User: What surface does this antibody Fv cover on its target, an ORF6C domain-containing protein from Bacillales?
Target sequence: MGVEQETLHLGEQRRIQKAIAGKVYELESNPAVHPELFKKLYREIKSRFEVSTYKEVKREDLQEVIRYIEGWAPRKVS
Starting design: VH: EVQLQQSGTVLARPGTSVKMSCKASGYTFTSYLIHWVKQRPGQGLEWIGSIWIKNGATNYKQKFKGKAKLTAVTSASTAYMEVNSLTNEDSAVYYCTRLDLILFLDYWGQGTLVTVSA VL: DIQMTQTTSSLSASLGDRVTIGCRASQDIDHFLNWYQQKPDGAVRLLIYYSDDLHSGVPSRFSGSGSGTHFSLTISNLEQEDIGTYFCHQTSSASMTFGSGTKLEIK

Folding the sequences together gives this model.
């Protein structure tokens, strides 16, 4: 039986949230800069995975999203 | 359980300073930011500034730069705010609150009432 | 600073009602919008974060919606304990701001 692709469960959503925060805090010691980094990373996730919000990422893409976040830097070429 | 316990009511005279405390428990104090919020009687909430406990870095709303000073003592799990040169405009309830991972204030202290009168 | 406007300063409703409280931002804040409840005794708690995520321990009769510049908080099946003032809050900028609040009273 084919199963439609499921969206993220609450625990998986929280895992993405923690990964984003961990990366932002790692990259920047000045909290005044944090909102801009959060906005940029959320936006790039939405663009990269073609979703309107991080919660719409497919469960099958969860590991790819986490790896993308962990390797992310704000001055990416192209 | 996460708790932020604030110091008690302060009655102050104009021109003086007040230093209030916010004692944290139930979580790793150094892992989070503490934010401070002002509320004058019958008014809304106004953000003052933040301190990242890990490194002591502060960020202030422009109108509070030089007016409020945020510090922390990590061994006591306590954040502090000092408000100087008090006027009637500083009479308010002051809240400390914790910033969670994704930019929301998930736990709030009970507030410290400061009353400034001649 | 980003200005946050709550369209209703106070509202009165009956037990069991469904109420909606609006909030508008002066510029696009994506989903960086939170909702707080302040009880009459001054206690403040988080209800909703990231525009529509329910905070742990908050009853499911609370819900949030919106993105960009228009947001709302909905309370279904209004209960006596819901008396208080509701504030929206943006964290899109380094200088966060709150809406002016909507006071909810139960008739």
């Amino acid at each position: 039986m084919g199963v439609e692709q499921e969206t993220l469960h609450l625990g998986e959503q929280r895992r993405i949230q923690k990964a984003i925060a961990g990366k932002v805090y790692e990259l920047e010691s000045n909290p005044a800069v944090h909102p801009e980094l959060f906005k940029k990373l959320y936006r790039e996730i939405k663009s990269r995975f073609e979703v309107s919000t991080y919660k719409e990422v497919k469960r099958e893409d969860l590991q790819e999203v986490i790896r993308y976040i962990e390797g992310w830097a704000p001055r990416k070429v192209s | 359980e996460v708790q932020l316990q604030q110091s008690g009511t302060v009655l102050a005279r104009p021109g003086t300073s007040v230093k209030m405390s916010c004692k944290a428990s139930g979580y790793t104090f150094t892992s989070y930011l503490i934010h401070w919020v002002k509320q004058r009687p019958g008014q809304g909430l106004e953000w003052i500034g933040s301190i990242w406990i890990k490194n002591g870095a502060t960020n202030y709303k422009q109108k509070f730069k030089g007016k409020a000073k945020l510090t922390a003592v990590t061994s006591a799990s306590t954040a502090y705010m000092e408000v100087n040169s008090l006027t009637n405009e500083d009479s308010a309830v002051y809240y400390c609150t914790r910033l969670d991972l994704i930019l929301f204030l998930d736990y709030w202290g009970q507030g410290t009432l400061v009353t400034v009168s001649a | 600073d980003i200005q946050m406007t709550q369209t209703t300063s106070s509202l009165s409703a009956s037990l069991g009602d469904r109420v909606t409280i609006g909030c508008r931002a002066s510029q696009d804040i994506d989903h960086f919008l939170n909702w707080y409840q302040q009880k009459p005794d001054g206690a403040v708690r988080l209800l909703i974060y990231y525009s529509d995520d329910l905070h742990s321990g908050v009853p499911s009769r609370f819900s949030g919606s919106g993105s960009g510049t228009h947001f709302s908080l909905t309370i279904s099946n209004l209960e006596q304990e819901d008396i208080g003032t509701y504030f929206c809050h943006q964290t899109s900028s380094a200088s966060m701001t709150f809406g002016s609040g909507t006071k909810l009273e139960i008739k």

Model: It covers a mostly helical face, with positively charged R14, K39, K46 and K55, aromatic Y25, F38, Y42 and Y54, and a patch around P31. Target residues have no prefix, while H: and L: mark the binder's heavy and light chains, each numbered sequentially. All structures and binding effects here are computed, not measured, and may be mistaken.

User: What happens to binding in the trial of A to Q at position H:57?

Model: It is predicted to stay put. H:A57, in CDR-H2, rests against P31. Glutamine keeps that contact and also reaches N30, but with no evident benefit, so alanine stays.

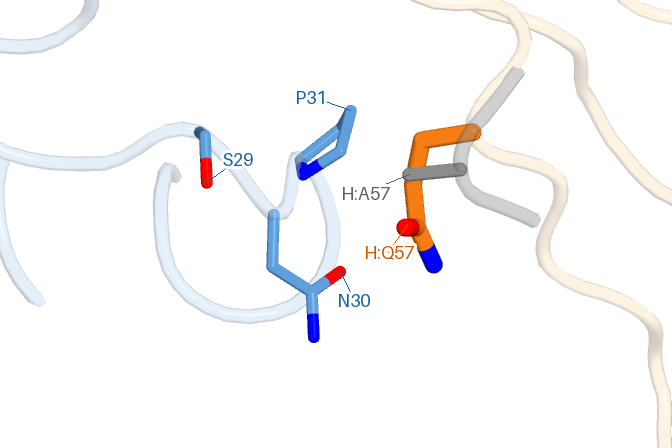
A to Q at position H:57 beside target S29, N30 and P31, with the old side chain gray, the new one orange and target residues blue. Throughout, dashed lines are the polar contacts of just the one model drawn; the text counts only contacts that most of the models share.

User: Consider W to Y at position H:52 with F to Y at position L:32. Does the pair raise, lower or preserve binding?

Model: It lowers predicted binding sharply. H:W52, in CDR-H2, lies across Y25, S29, P31 and H34, whereas the smaller tyrosine holds only Y25. In CDR-L1, L:F32 nestles against F38, K39 and Y42, and tyrosine there loses F38. Both sites give up packing, so this trial cannot divide the blame. Neither replacement is kept.

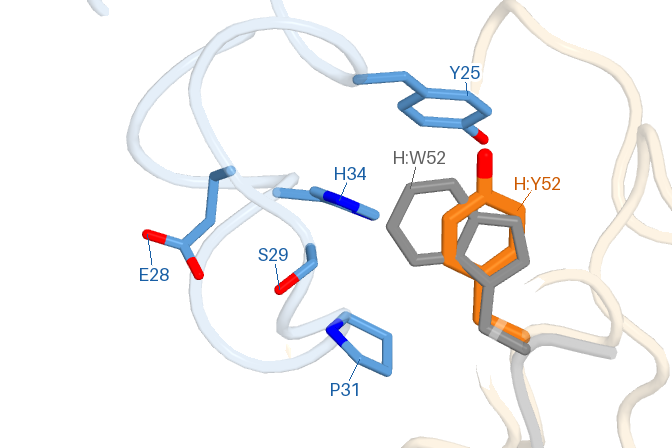
W to Y at position H:52, with target Y25, E28, S29, P31 and H34.

User: Does Y to T at position L:49 make the binder stickier?

Model: Yes, stickier in the prediction. The framework tyrosine only grazes Q17, and threonine makes no lasting contact with the target. The contacts don't explain the gain, but this becomes the best design so far.

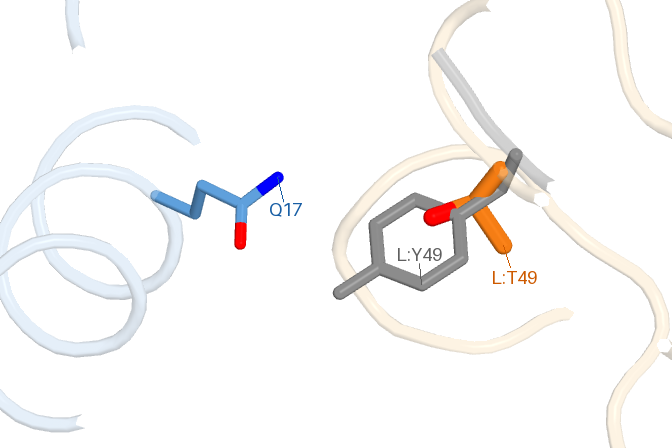
Y to T at position L:49, with target Q17.

User: Could you tell me whether F to Y at position H:104, with S to K at position L:92, loses or gains affinity against the best design so far?

Model: It loses predicted affinity. In CDR-H3, the new tyrosine hydrogen-bonds to R14, which phenylalanine only brushes, and neighboring H:L101 and H:I102 shift off Y25 and Q17. In CDR-L3, lysine trades the serine's hydrogen bonding to K39 for packing that brings like charges together. Repulsion is a plausible cause, though neither replacement is isolated. Both are dropped.

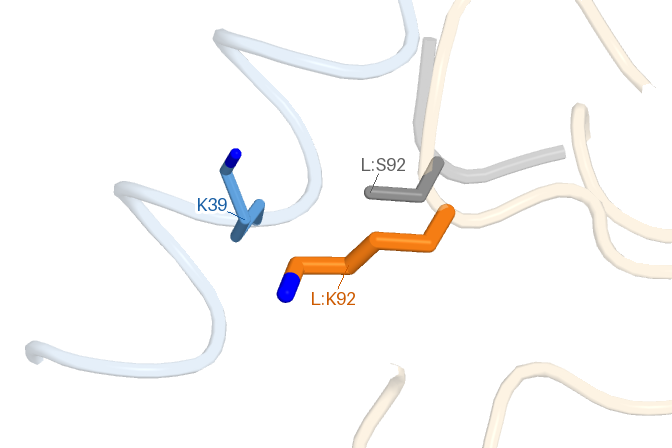
S to K at position L:92, with target K39.

User: Does F to Y at position L:32, on its own, favor binding or disfavor it?

Model: It strongly disfavors predicted binding. Tyrosine again keeps K39 and Y42 but loses F38, and H:W52 slips off P31. The added hydroxyl probably suits this snug, largely nonpolar site poorly. This replacement alone could account for the earlier pair's drop, and phenylalanine stays.

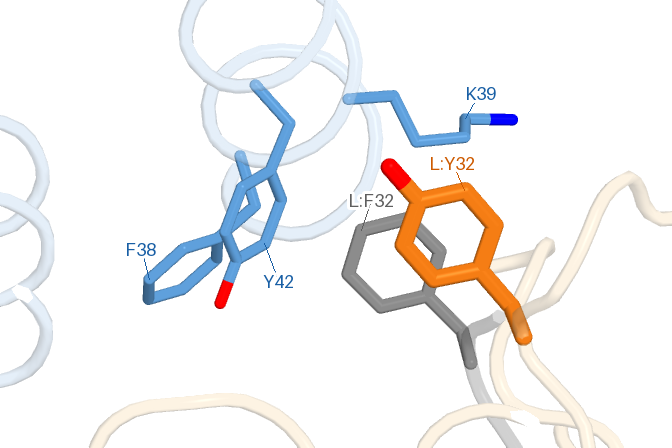
F to Y at position L:32, with target F38, K39 and Y42.

User: Is F to H at position H:104 predicted to strengthen or weaken binding?

Model: Neither; predicted binding stays about the same. Phenylalanine has only a glancing contact with R14, and histidine has no stable one, so there seems little to lose. The best design so far is unchanged.

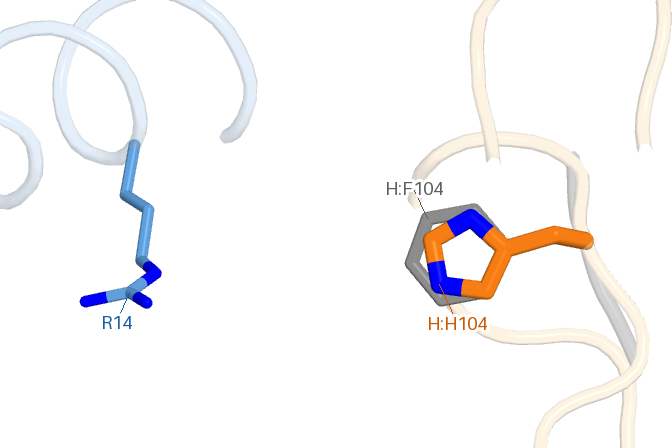
F to H at position H:104, with target R14.

User: What happens to binding with S to A at position L:92?

Model: It likely stays put, by the prediction. The hydrogen bonding to K39 disappears, and alanine merely skims P35. Serine is retained, but its bonding looks dispensable. If lysine here contributed to the earlier loss, its charge or bulk is the likelier reason.

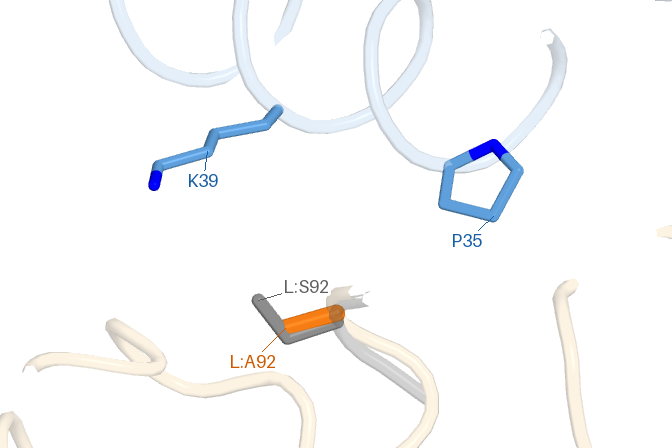
S to A at position L:92, with target P35 and K39.

User: Consider L to M at position H:101. Does it raise, lower or preserve binding?

Model: It preserves predicted binding. Leucine and methionine both lean on Y25 from CDR-H3, suggesting that either nonpolar chain can cover that ring. With nothing gained, leucine stays.

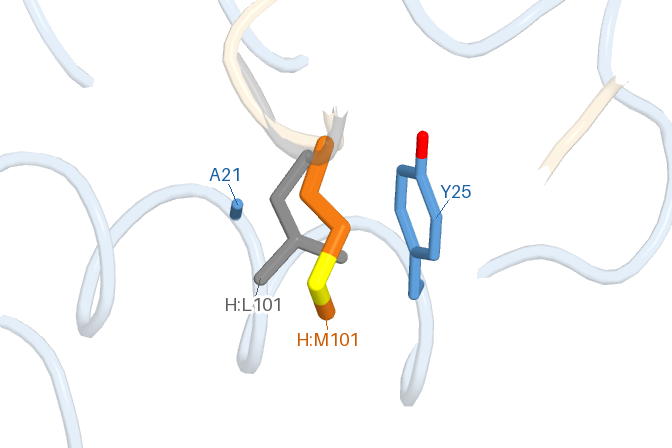
L to M at position H:101, with target A21 and Y25.

User: Does L to Q at position H:103 make the binder stickier?

Model: Yes, it is predicted to be stickier. This CDR-H3 leucine sits against F38. Glutamine maintains that packing while its amide adds a hydrogen bond to Y25, which probably explains the gain. It is carried forward in the best design so far.

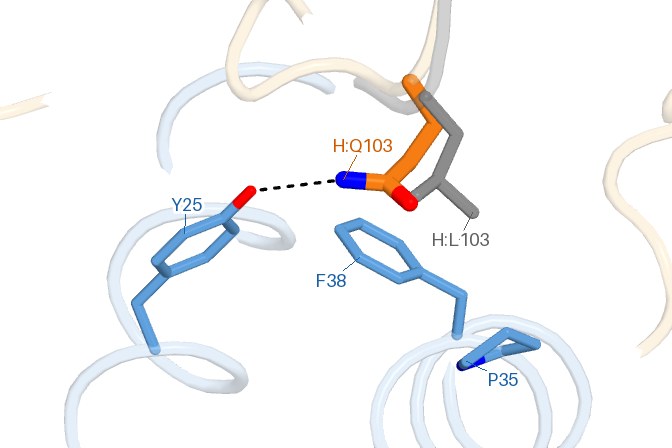
L to Q at position H:103, with target Y25, P35 and F38.

User: Does the trial of H to N at position L:31 with T to Y at position L:49 lose or gain affinity?

Model: It gains predicted affinity. The CDR-L1 residue stays peripheral, its faint contact moving from S52 to K46. The restored L:Y49 now hydrogen-bonds to R14 and Q17, which threonine does not reach. L:D53 also bonds to Q17, and L:D30 switches its salt bridge from K46 to R43.

Since removing this tyrosine helped earlier, its value may depend on its surroundings, and neither replacement can take sole credit. Both enter the best design so far.

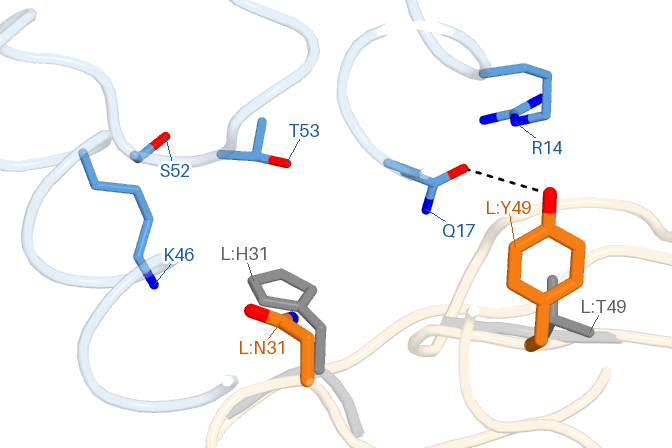
T to Y at position L:49 and H to N at position L:31, with target R14, Q17, K46, S52 and T53.

User: Does F to T at position L:32 favor binding or disfavor it?

Model: It heavily disfavors binding in the prediction. Threonine loses the packing on F38, K39 and Y42, presumably because it is too short to fill the site. L:Y49 also lets go of Q17, and L:Y50 of Y54. Phenylalanine is kept.

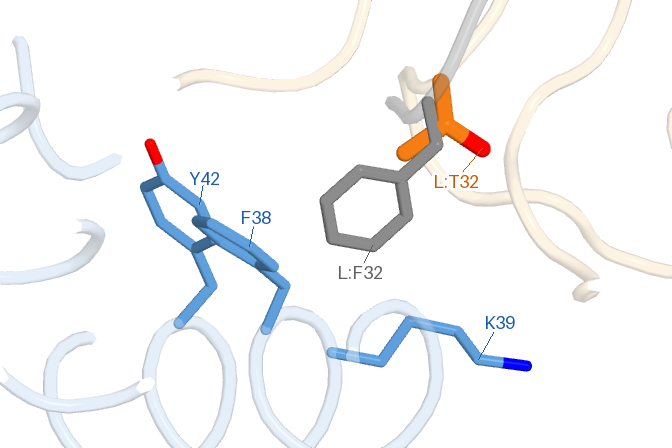
F to T at position L:32, with target F38, K39 and Y42.

User: Is L to I at position H:99, with L to H at position H:101, predicted to strengthen or weaken binding?

Model: It is predicted to weaken it greatly. Isoleucine loses the leucine's light touch on Y25, and histidine leaves Y25 for A21. The hydrogen bonds from L:Y49 to R14 and Q17 vanish too. As methionine at H:101 holds Y25 and is tolerated, uncovering that ring may be the problem, but either replacement could be responsible. Both are discarded.

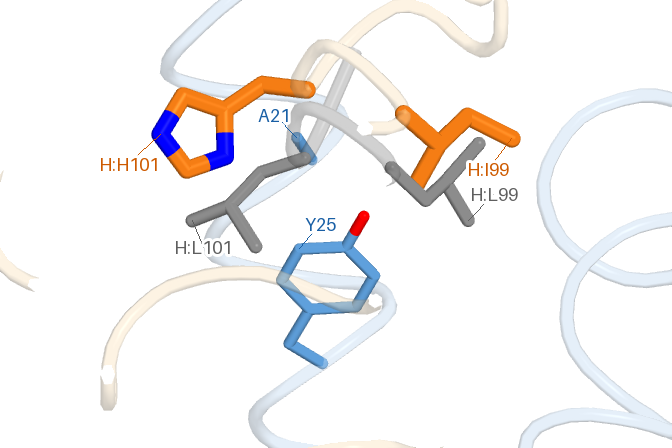
L to H at position H:101 and L to I at position H:99, with target A21 and Y25.

User: What happens to binding with I to F at position H:102?

Model: Predicted binding falls steeply. The CDR-H3 isoleucine rests on Q17, and phenylalanine touches both Q17 and K18. However, H:L33 comes away from Y25 and L:Y49 loses its bond to R14. The larger ring may push its neighbors out of place, so isoleucine stays.

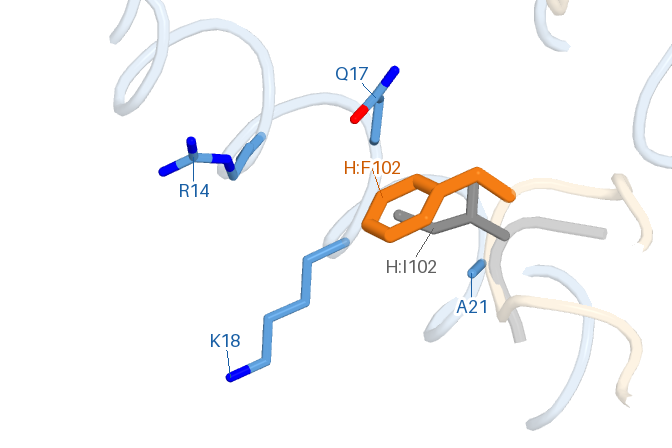
I to F at position H:102, with target R14, Q17, K18 and A21.

User: Consider W to Y at position H:52 with A to G at position L:94. Does that raise, lower or preserve binding?

Model: It roughly preserves predicted binding. Tyrosine gives up S29 and H34 but this time holds both Y25 and P31. In CDR-L3, glycine loses the alanine's contact with A32 and just brushes P35. A smaller aromatic at H:52 thus seems tolerable in this combination, though the pair is not adopted.

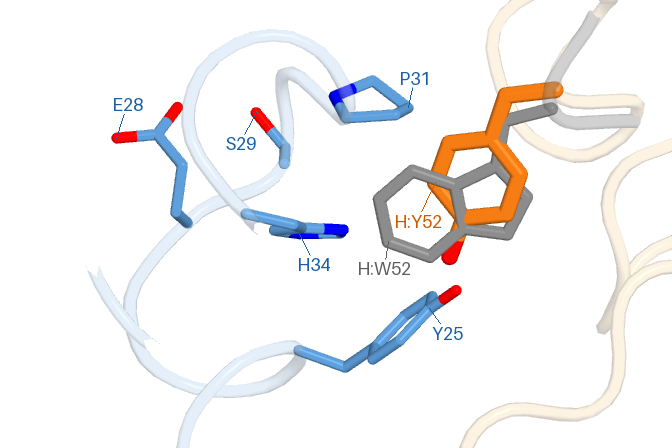
W to Y at position H:52, with target Y25, E28, S29, P31 and H34.

User: Does W to T at position H:52 with D to S at position L:53 make the binder stickier?

Model: No, it is predicted to be far less sticky. Threonine leaves only a faint contact with P31 in place of tryptophan's broad cover, and H:N55 loses its bond to the S29 backbone. In CDR-L2, L:D53 forms salt bridges with R14 and K55 and hydrogen bonds with Q17 and Y54, while uncharged serine manages only hydrogen bonding to K55. Either loss could matter, and neither replacement is kept.

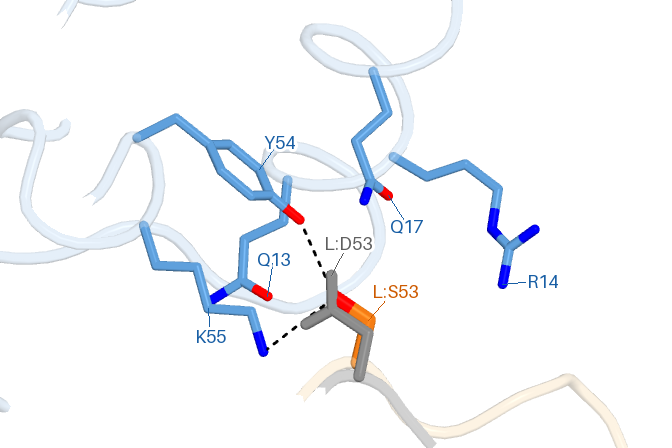
D to S at position L:53, with target Q13, R14, Q17, Y54 and K55.

User: Could you tell me whether F to D at position L:32 with Y to M at position L:49 loses or gains affinity?

Model: It loses much of its predicted affinity. Aspartate hardly reaches K39, despite their opposite charges, and abandons F38 and Y42. Methionine cannot reproduce the tyrosine's bonds to R14 and Q17. H:Y32 and H:D100 pick up R14, evidently without compensating. The drop fits the other trials at L:32, although L:49 may contribute, and the pair is set aside.

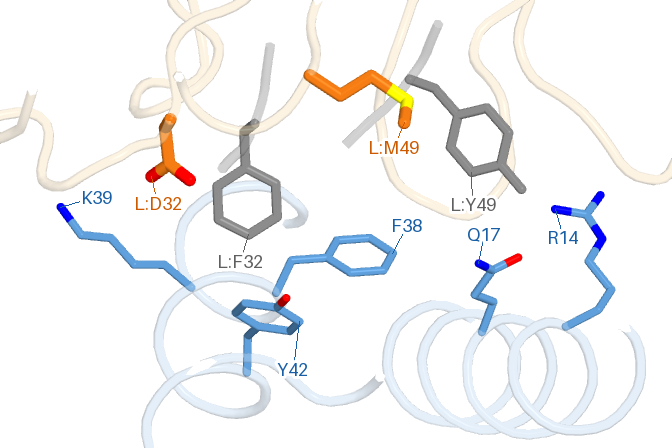
F to D at position L:32 and Y to M at position L:49, with target R14, Q17, F38, K39 and Y42.

User: Which design is best overall, and what does this target want from a binder?

Model: The best carries L to Q at position H:103 and H to N at position L:31, with L:49 back to its original tyrosine. It is predicted to bind far better than the start, with a confidently modelled interface.
Final design: VH: EVQLQQSGTVLARPGTSVKMSCKASGYTFTSYLIHWVKQRPGQGLEWIGSIWIKNGATNYKQKFKGKAKLTAVTSASTAYMEVNSLTNEDSAVYYCTRLDLIQFLDYWGQGTLVTVSA VL: DIQMTQTTSSLSASLGDRVTIGCRASQDIDNFLNWYQQKPDGAVRLLIYYSDDLHSGVPSRFSGSGSGTHFSLTISNLEQEDIGTYFCHQTSSASMTFGSGTKLEIK

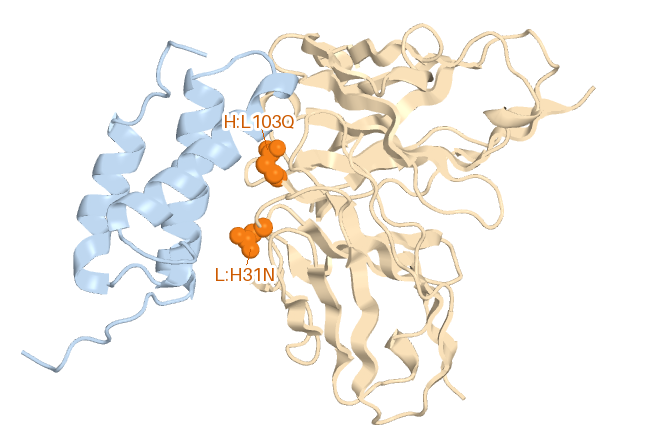
The whole final complex, with the target pale blue, the binder pale orange and side chains that differ from the start as orange spheres.

The predictions most clearly favor phenylalanine at L:32, against F38, K39 and Y42. Around Y25 they favor glutamine at H:103, which both packs and hydrogen-bonds, leucine or methionine at H:101, and probably an aromatic at H:52 that also covers P31. Isoleucine at H:102 suits the spot beside Q17.

The positive patches are met by aspartates: L:D28 and L:D30 at R43, L:D52 at K55, and L:D53 at R14 and K55, though none is tested alone. L:Y49 appears useful when it can bond to R14 and Q17. Positions H:57, H:104 and L:92 tolerate some change without predicted gain.

The predictions argue against polar or small side chains at L:32 and a bulky ring at H:102. More tentatively, they discourage uncovering Y25, removing the charge at L:53 and placing a positive charge beside K39.